Replacements in an antibody Fv modelled against Muribaculaceae Skp

The target is the outer membrane chaperone Skp from Muribaculaceae.

Target sequence: MKKFLFVIAALVASVAMADAQNLKFGYVNYNEIIMLMPETDSARTNLSVAQKDADEIYQGMVEEYNIKLEQYQQKVGSWTPAVRESKERELAEMQQRINDYTSSIQMELNQMQQNLMAPIVQKAVEAVGRISKAQGLALVFDTTTLLYFDPAQGTDITKELKAELGIPEDKVVTNNMGQQM

Starting Fv, numbered sequentially along each chain: VH: DVQLQESGPSLVKPSQTLSLTCSVTGDSISGNYISWIRKFPGNRLEYMGYVLPAGFTNYNPSLKSRISITRDTSKNQYYLDLNSVTTEDTATYYCANNGLSYWGQGTLVTVSA VL: DIVLTQSPATLSVTPGNSVSLSCRASQSVGRYLHWYQQKSHESPRLLIKYASKRASGIPSRFRGRGRGTRFRLSINSVETEDFGMYFCQQGFFPPFTFGGGTKLEIK

Computed backbone of the complex, before any changes:
């Protein structure tokens, strides 16, 4: 009798634990959260400054090239063939240097963006993990990746995630075609 | 005053080379460089490239190894070769002097089988 | 490549009125922005070089202004001979590029 009742109680507990494993899910517009984080604002500012500095160097190099080209156009008719060739070689070398700079700086700015965004993304993922654990969520979905879900059956973690990441509750993504890291 | 005139075939078959000549009068070719520009159906202009008097060239990267611009100073002529043409190369082709102050009258080249 | 965006695509005007055409560059081109007119069945004609300098023989009713990324071509008191296509072109750095054009037509 006691041994049979203990087996029934253990079986009932096992079924109760299986029912407790029903998947609770949360949802949030993850990219919107990333865009609203204060660290993303700082990263955007740093990248903007770096882009501006790179553009100033590029503009100076091209201005120097154009000054030389204008001088060439004014004087080429009076030069010997050897002088013309020397001046054209100078222009070609300046152009090559500018092209090399452009390629190099594009690669550097892309790497800088990746380096700035990596810790931001990690911070957001860790915050989602903490909120999910505190609320018993097995999964959190990015709402933009789903064709359909029933919001009433899940938990919108936006408010909690904004609070944990230091995002003002009323801050929203503006419809701006600006650069995103 | 500088005068420019394009000449060459008006019809070219796909996969062939399009070859055009720009003849320059009224100024010395040794003191000028010539640009090639084309206008597609629908009014889109494309700068193709140029050659400097000593032979240095600058080509639009979109045309890369298909384009060659050369000159013959003894004839005051500039040449455009565009290899491996397709129907998308159908356009009116212009030559123009440095600064694009003077343009030729243009020549329509149709690429069709 | 430096992209030039011209607006509007079409501009209808009654002769005698004034108009302004816009060209915007995807990056600074300094003053190295030039304007061309092309009438039907004609070659392009240089109007303005270096943003604001009228080419030889261009009437004073044509005026260019701008620097950097934003440029305008103004035509004061449009004449019937002014109808046609207008293109901007950057000469800042190769490959040189043209805008898509603005058609100026009679209203």
């Amino acid at each position: 009798m006691k041994k049979f009742l203990f087996v029934i109680a253990a079986l009932v507990a096992s079924v109760a634990m299986a029912d407790a494993q029903n998947l609770k899910f949360g949802y949030v517009n993850y990219n919107e959260i990333i865009m609203l984080m204060p660290e993303t604002d700082s990263a955007r500012t740093n990248l903007s400054v770096a882009q501006k500095d790179a553009d100033e160097i590029y503009q100076g190099m091209v201005e120097e090239y154009n000054i030389k080209l204008e001088q060439y156009q004014q004087k080429v008719g009076s030069w010997t063939p050897a002088v013309r060739e020397s001046k054209e070689r100078e222009l070609a070398e300046m152009q090559q240097r500018i092209n090399d700079y452009t390629s190099s700086i594009q690669m550097e700015l892309n790497q800088m963006q990746q380096n700035l965004m990596a810790p931001i993304v990690q911070k957001a993922v860790e915050a989602v993990g903490r909120i999910s654990k505190a609320q018993g969520l097995a999964l959190v979905f990015d709402t933009t990746t789903l064709l359909y879900f029933d919001p009433a059956q899940g938990t919108d973690i936006t408010k909690e995630l904004k609070a944990e990441l230091g995002i003002p509750e009323d801050k929203v993504v503006t419809n701006n075609m600006g650069q995103q890291m | 005053d500088v005068q420019l005139q394009e000449s060459g075939p008006s019809l070219v078959k796909p996969s062939q080379t399009l070859s055009l000549t720009c003849s320059v009068t009224g100024d010395s070719i040794s003191g000028n460089y010539i640009s090639w520009i084309r206008k597609f159906p629908g009014n889109r202009l494309e700068y193709m490239g140029y050659v400097l008097p000593a032979g240095f060239t600058n080509y639009n990267p979109s045309l890369k190894s298909r384009i060659s611009i050369t000159r013959d100073t003894s004839k005051n002529q500039y040449y455009l070769d565009l290899n491996s043409v397709t129907t998308e190369d159908t356009a009116t082709y212009y030559c123009a002097n440095n600064g694009l102050s003077y343009w030729g009258q243009g020549t329509l080249v149709t690429v069709s089988a | 490549d430096i992209v030039l965006t011209q607006s509007p695509a079409t501009l209808s005007v009654t002769p005698g009125n004034s108009v302004s055409l816009s060209c915007r560059a995807s990056q600074s081109v300094g003053r190295y922005l030039h304007w061309y007119q092309q009438k039907s069945h004609e070659s392009p004609r240089l109007l303005i070089k270096y943003a604001s300098k009228r080419a030889s023989g261009i009437p004073s009713r044509f005026r260019g202004r701008g620097r950097g990324t934003r440029f305008r071509l103004s035509i004061n008191s449009v004449e019937t001979e002014d109808f046609g296509m207008y293109f901007c072109q950057q000469g800042f750095f190769p490959p040189f590029t043209f805008g898509g054009g603005t058609k100026l037509e009679i209203k």

All structures are predicted, and every outcome rests on computed assessment of their interfaces rather than on measurement.

The first mutant combines heavy-chain Ser30Gln with light-chain Tyr32Ser and Tyr50Thr. In the starting template, Tyr32 hydrogen-bonds to target Glu63 and rests against Glu63 and Asn66, while Ser30 grazes target Val76 and Arg84, and Tyr50 grazes Glu70. Predicted affinity decreases sharply. Ser32 only brushes target Asn66, Gln30 brushes Gly77, Thr50 has no stable partner, and contacts elsewhere are lost. Shortening the tyrosines probably contributes.

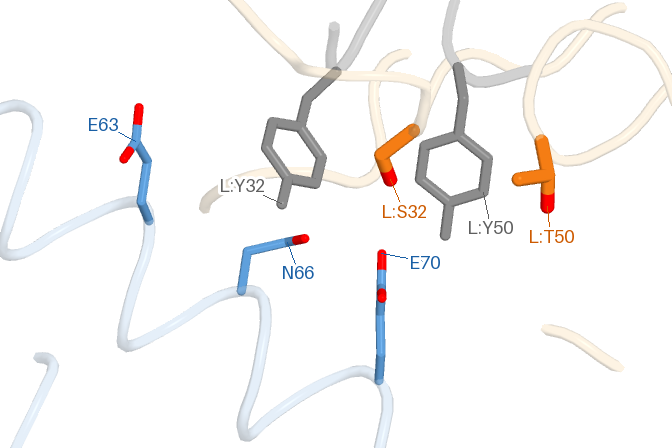
Light-chain Tyr32Ser and Tyr50Thr near target Glu63, Asn66 and Glu70, with old side chains gray, new ones orange and target residues blue. Only one of the repeated predictions is pictured each time, with dashes for its possible hydrogen bonds; the text follows the consensus of the predictions, so the two can differ.

Light-chain Tyr32Leu and Phe93Pro alter the same tyrosine and a CDR-L3 ring lying against target Val62, Gln95, Ile98 and Asn99. The mutant ranks far lower and cannot be docked reliably. Leucine lacks a hydrogen-bonding side chain, and proline may both reduce burial and distort the loop.

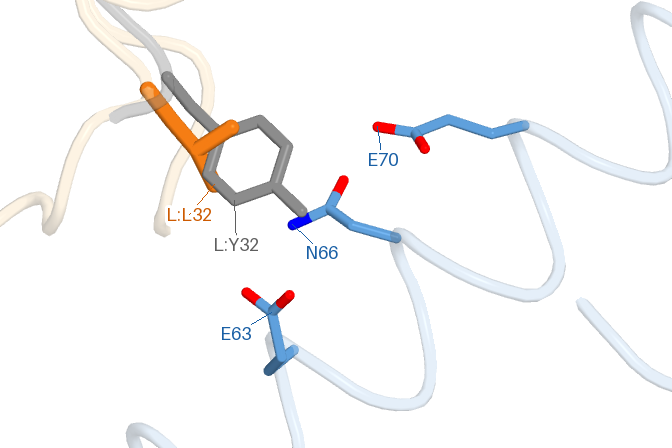
Light-chain Tyr32Leu, superposed on the template, near target Glu63, Asn66 and Glu70.

In CDR-H2, heavy-chain Leu52Met and Pro53Leu replace residues touching target Glu88 and Tyr72, respectively. This pair is expected to enhance affinity and becomes the template. Met52 reaches target Tyr72, Glu88 and Leu91, while Leu53 meets Arg84 and forms a backbone hydrogen bond to Glu88. Flexible methionine plausibly fills the space between helices better, and removing proline frees a backbone NH, although neither replacement is tested alone.

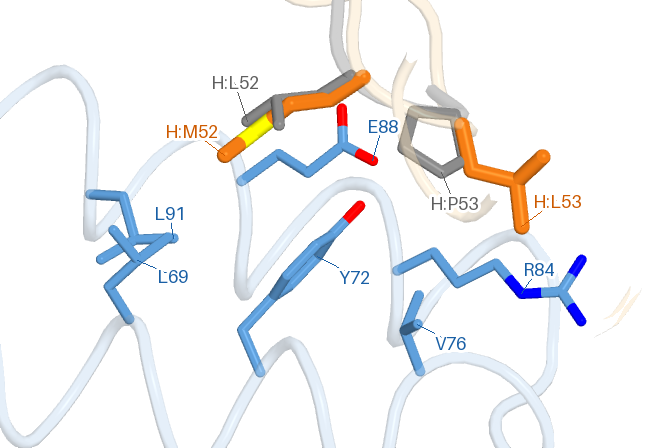
Heavy-chain Leu52Met and Pro53Leu among target Tyr72, Arg84, Glu88 and Leu91.

Heavy-chain Tyr33Ala and Ala54His accompany light-chain Pro94Ile. Tyr33 lies against target Tyr72 and hydrogen-bonds to Gln73. Ala54 nestles among target Arg84, Glu85 and Glu88, its backbone bonding to Glu88, and Pro94 skims Tyr65 and Gln95. Predicted affinity is much lower, with no dependable binding arrangement. Losing the ring may leave a gap, and histidine may crowd a site suited to alanine.

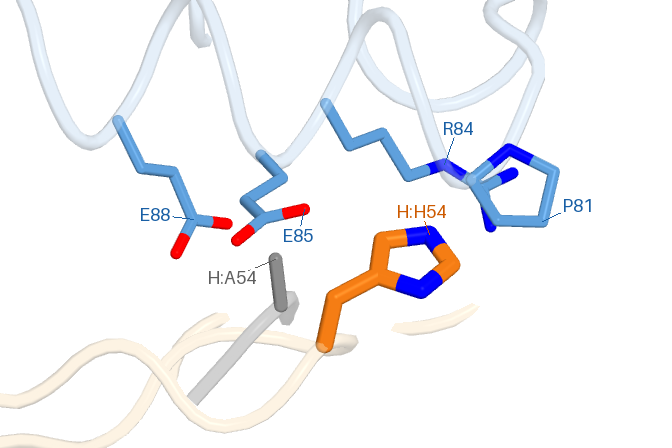
Heavy-chain Ala54His, superposed on the template, near target Arg84, Glu85 and Glu88.

Another mutant joins heavy-chain Asn32Ile and Tyr33Phe to light-chain Gly91Leu. Alongside the Tyr33 contacts, Asn32 touches target Val76 and Gly91 grazes Asn66. The ranking is essentially unchanged, and the template stays. Ile32 disengages, Phe33 only brushes target Gln73, and Leu91 remains marginal. Light-chain Pro94 gains contact with target Tyr65, while light-chain Arg31 loses its salt bridge to Glu70. The Tyr33 hydroxyl appears dispensable in this combination.

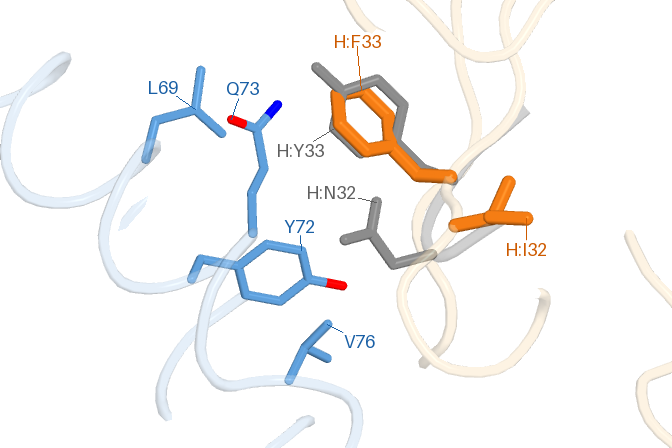
Heavy-chain Asn32Ile and Tyr33Phe near target Tyr72, Gln73 and Val76.

Heavy-chain Ser28Asn and Ser30Asp, with light-chain Phe96Tyr, replace residues that have no persistent target contacts in the template. The mutant is superior by the score and is carried forward as the template. Asp30 lies against target Arg84 and forms a salt bridge, Tyr96 lightly meets Tyr65 and Leu69, and Asn28 stays unengaged. Charge pairing is a plausible contributor, but its effect is not isolated.

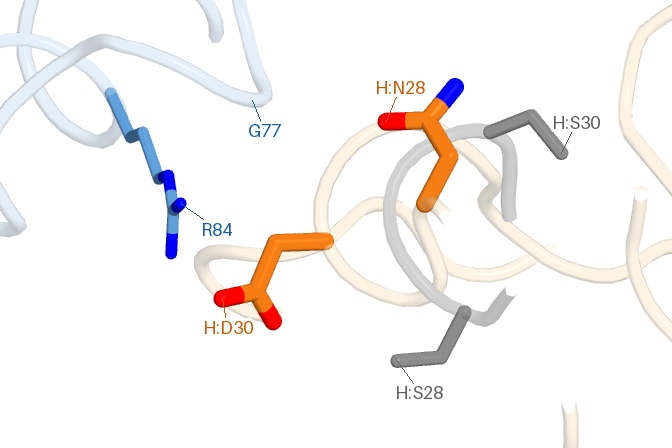
Heavy-chain Ser28Asn and Ser30Asp near target Gly77 and Arg84, with the two binders superposed.

Heavy-chain Tyr33Glu, Phe56Tyr and Asn58His come next. Tyr33 engages target Tyr72 and Gln73, Phe56 covers Glu88, Arg89 and Ala92 with a backbone bond to Glu88, and Asn58 hydrogen-bonds to Gln95. The mutant ranks lower and docks differently. Glu33 pairs with target Lys68 but approaches the like-charged Glu90, Tyr56 lies against Glu63, Glu64 and Ile67, and His58 grazes Glu64. The shift suggests that these side chains together suit the original site poorly.

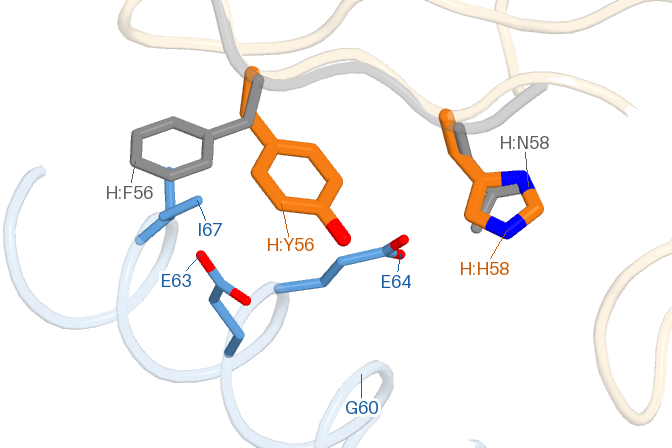
Heavy-chain Phe56Tyr and Asn58His near target Glu63, Glu64 and Ile67, with the two binders superposed.

Heavy-chain Tyr33Pro is combined with light-chain Tyr32His and Phe93Gly. The tyrosines hydrogen-bond to target Gln73 and Glu63, respectively, and Phe93 now contacts Val62, Tyr65, Gln95 and Ile98. These replacements are expected to reduce affinity greatly, and the model finds no convincing placement. Loss of aromatic surface from both chains is a likely cause.

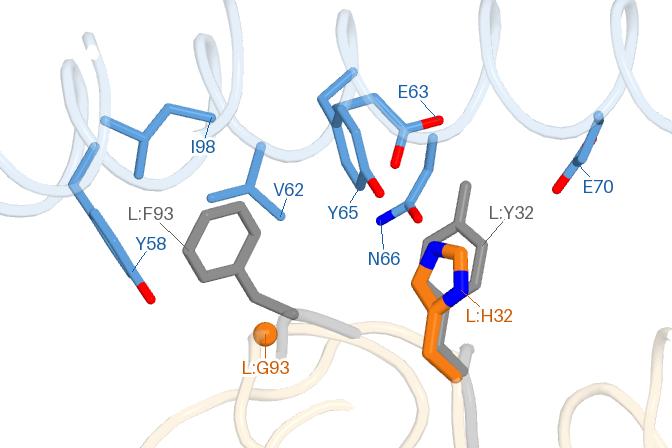
Light-chain Tyr32His and Phe93Gly, superposed on the template, near target Val62, Glu63, Tyr65 and Ile98.

Heavy-chain Asp30Ser and Asn32Ile change the partner of target Arg84 and a neighbor that now lacks stable contacts. Predicted affinity is about the same, so the template is retained. Ser30 merely skims target Gly77 and Arg84, and Ile32 stays free. Elsewhere, light-chain Tyr50 gains a hydrogen bond to target Glu70, while heavy-chain Tyr50 loses one to Gln95. The salt bridge thus seems nonessential, or is offset by small adjustments.

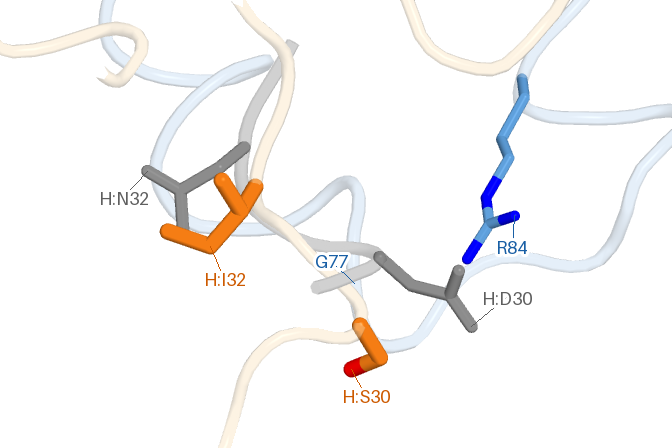
Heavy-chain Asp30Ser and Asn32Ile near target Gly77 and Arg84.

Heavy-chain Asp30Tyr, Tyr33Thr and Asn98Val affect the Arg84 salt bridge, the ring beside target Tyr72 and Gln73, and a CDR-H3 contact with Gln73. The mutant is markedly inferior by the score, and its placement is unresolved. Short, branched side chains may cover target Gln73 poorly, though Tyr30 could also interfere.

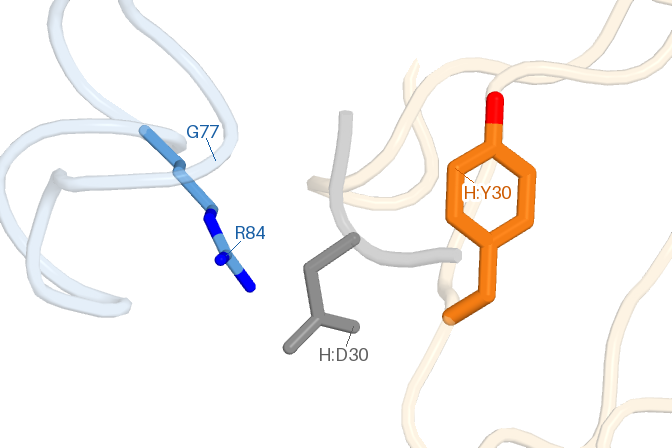
Heavy-chain Asp30Tyr, superposed on the template, near target Gly77 and Arg84.

Heavy-chain Phe56Ile and light-chain Tyr32Lys replace the rings against target Glu88, Arg89 and Ala92, and against Glu63 and Asn66, respectively. The mutant ranks level with the template, which is kept. Ile56 retains the contact and backbone bond with target Glu88. Lys32 lies along target Asn66 and forms a salt bridge with Glu70, which light-chain Arg31 relinquishes. A long cationic side chain can apparently stand in for tyrosine on this acidic patch.

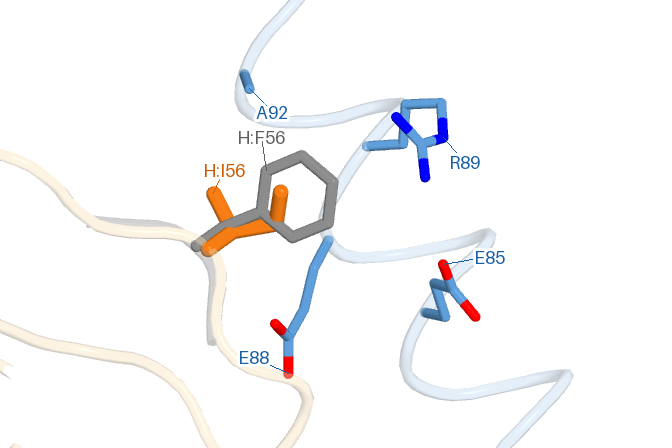
Heavy-chain Phe56Ile near target Glu88, Arg89 and Ala92.

Heavy-chain Asp30Lys and Leu53Tyr are paired with light-chain Phe92Ile. Asp30 bridges to target Arg84, and Leu53 now touches Val76 with backbone bonds to Tyr72 and Glu88. Phe92 spans target Tyr58, Gln59 and Val62, its backbone bonding to Asn66. Predicted affinity decreases substantially. Lys30 has only a backbone bond to target Arg84, Tyr53 moves against Arg84 while still bonding to Glu88, and Ile92 keeps only Val62 and Asn66. Neighboring CDR-H2 contacts also disappear. Charge repulsion, loop displacement and reduced coverage may each contribute.

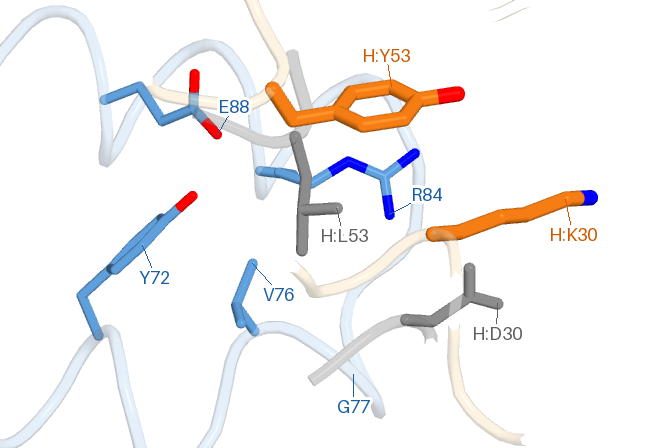
Heavy-chain Asp30Lys and Leu53Tyr near target Tyr72, Val76, Arg84 and Glu88.

Heavy-chain Asp30Arg and Tyr33Arg replace the residues engaging target Arg84 and the Tyr72 and Gln73 pair, respectively. The mutant ranks much lower, without a trustworthy docking model. Arg30 could repel target Arg84, and Arg33 may substitute poorly for a ring.

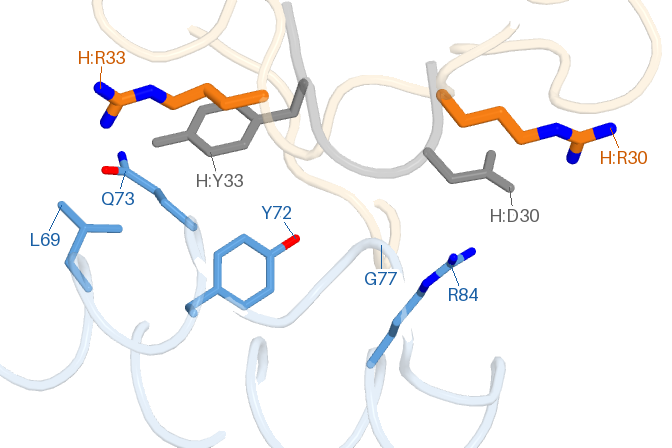
Heavy-chain Asp30Arg and Tyr33Arg, superposed on the template, near target Tyr72, Gln73 and Arg84.

Heavy-chain Asp30Gln and Gly31Arg accompany light-chain Phe92Asn. Asp30 pairs with target Arg84, Gly31 skims Gln73, Val76 and Gly77, and Phe92 covers Tyr58, Gln59 and Val62. Predicted affinity is far lower, and no orientation emerges clearly. Because serine is tolerated at heavy-chain position 30, crowding by Arg31 or loss of the Phe92 ring seems likelier than charge loss alone.

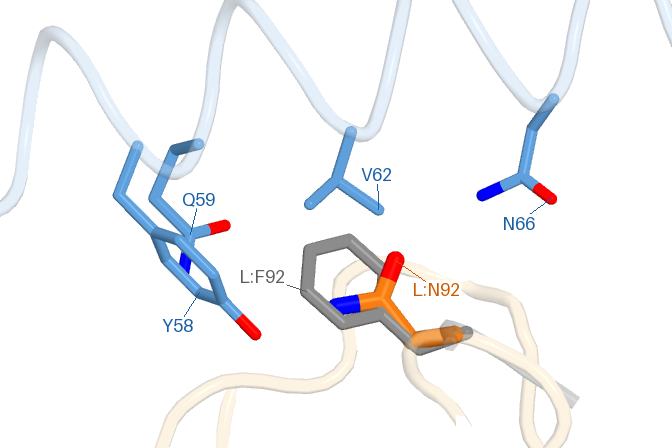
Light-chain Phe92Asn, superposed on the template, near target Tyr58, Gln59, Val62 and Asn66.

Light-chain Tyr32Asp and Gly91Arg replace the hydrogen-bond partner of target Glu63 and a glycine grazing Asn66. The combination is expected to reduce affinity. Both new residues only brush target Asn66, and light-chain Arg31 loses its bridge to Glu70. Aspartate is probably too short and unfavorably charged for this patch.

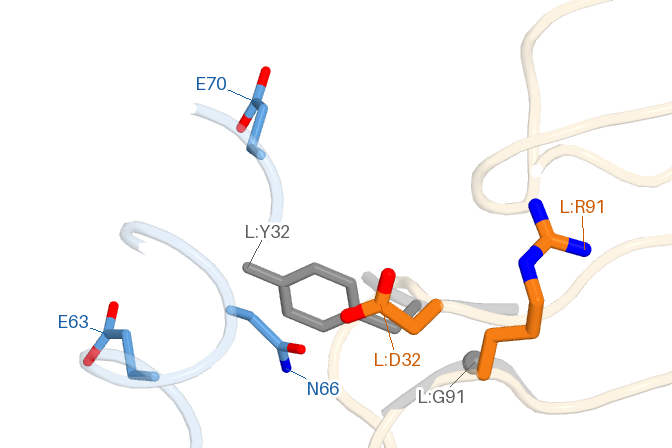
Light-chain Tyr32Asp and Gly91Arg near target Glu63, Asn66 and Glu70.

The best design carries heavy-chain Ser28Asn, Ser30Asp, Leu52Met and Pro53Leu, plus light-chain Phe96Tyr. Its predicted affinity is much higher than that of the starting Fv, although confidence in its interface is only moderate.

Best design: VH: DVQLQESGPSLVKPSQTLSLTCSVTGDNIDGNYISWIRKFPGNRLEYMGYVMLAGFTNYNPSLKSRISITRDTSKNQYYLDLNSVTTEDTATYYCANNGLSYWGQGTLVTVSA VL: DIVLTQSPATLSVTPGNSVSLSCRASQSVGRYLHWYQQKSHESPRLLIKYASKRASGIPSRFRGRGRGTRFRLSINSVETEDFGMYFCQQGFFPPYTFGGGTKLEIK

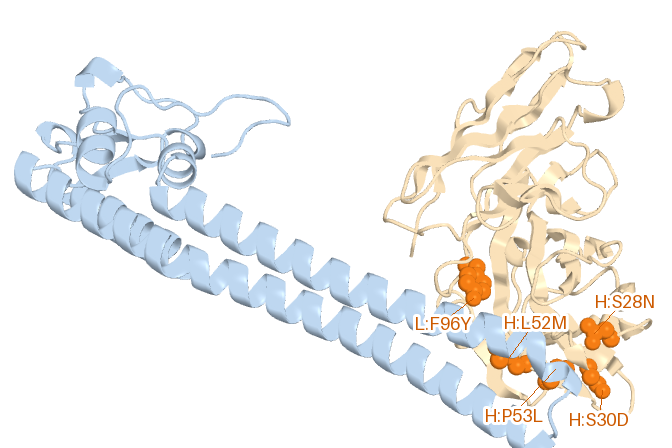
The whole complex, with the target pale blue, the binder pale orange and side chains differing from the start as orange spheres.

On this helical surface, the predictions favor a heavy-chain CDR-H2 with Met52 and Leu53 near target Tyr72, a small residue at 54, phenylalanine or isoleucine at 56, and backbone hydrogen bonds to target Glu88. They favor an aromatic ring at heavy-chain 33 beside target Gln73, and aspartate or serine at heavy-chain 30 near Arg84. In the light chain, they favor phenylalanines at 92 and 93 around target Val62, and tyrosine or lysine at 32 facing Glu63, Asn66 and Glu70. Because every mutant combines replacements, these preferences remain inferences. The modelled results argue against positive charge beside target Arg84, short or acidic residues at light-chain 32, and removing the rings at heavy-chain 33 or light-chain 92 and 93.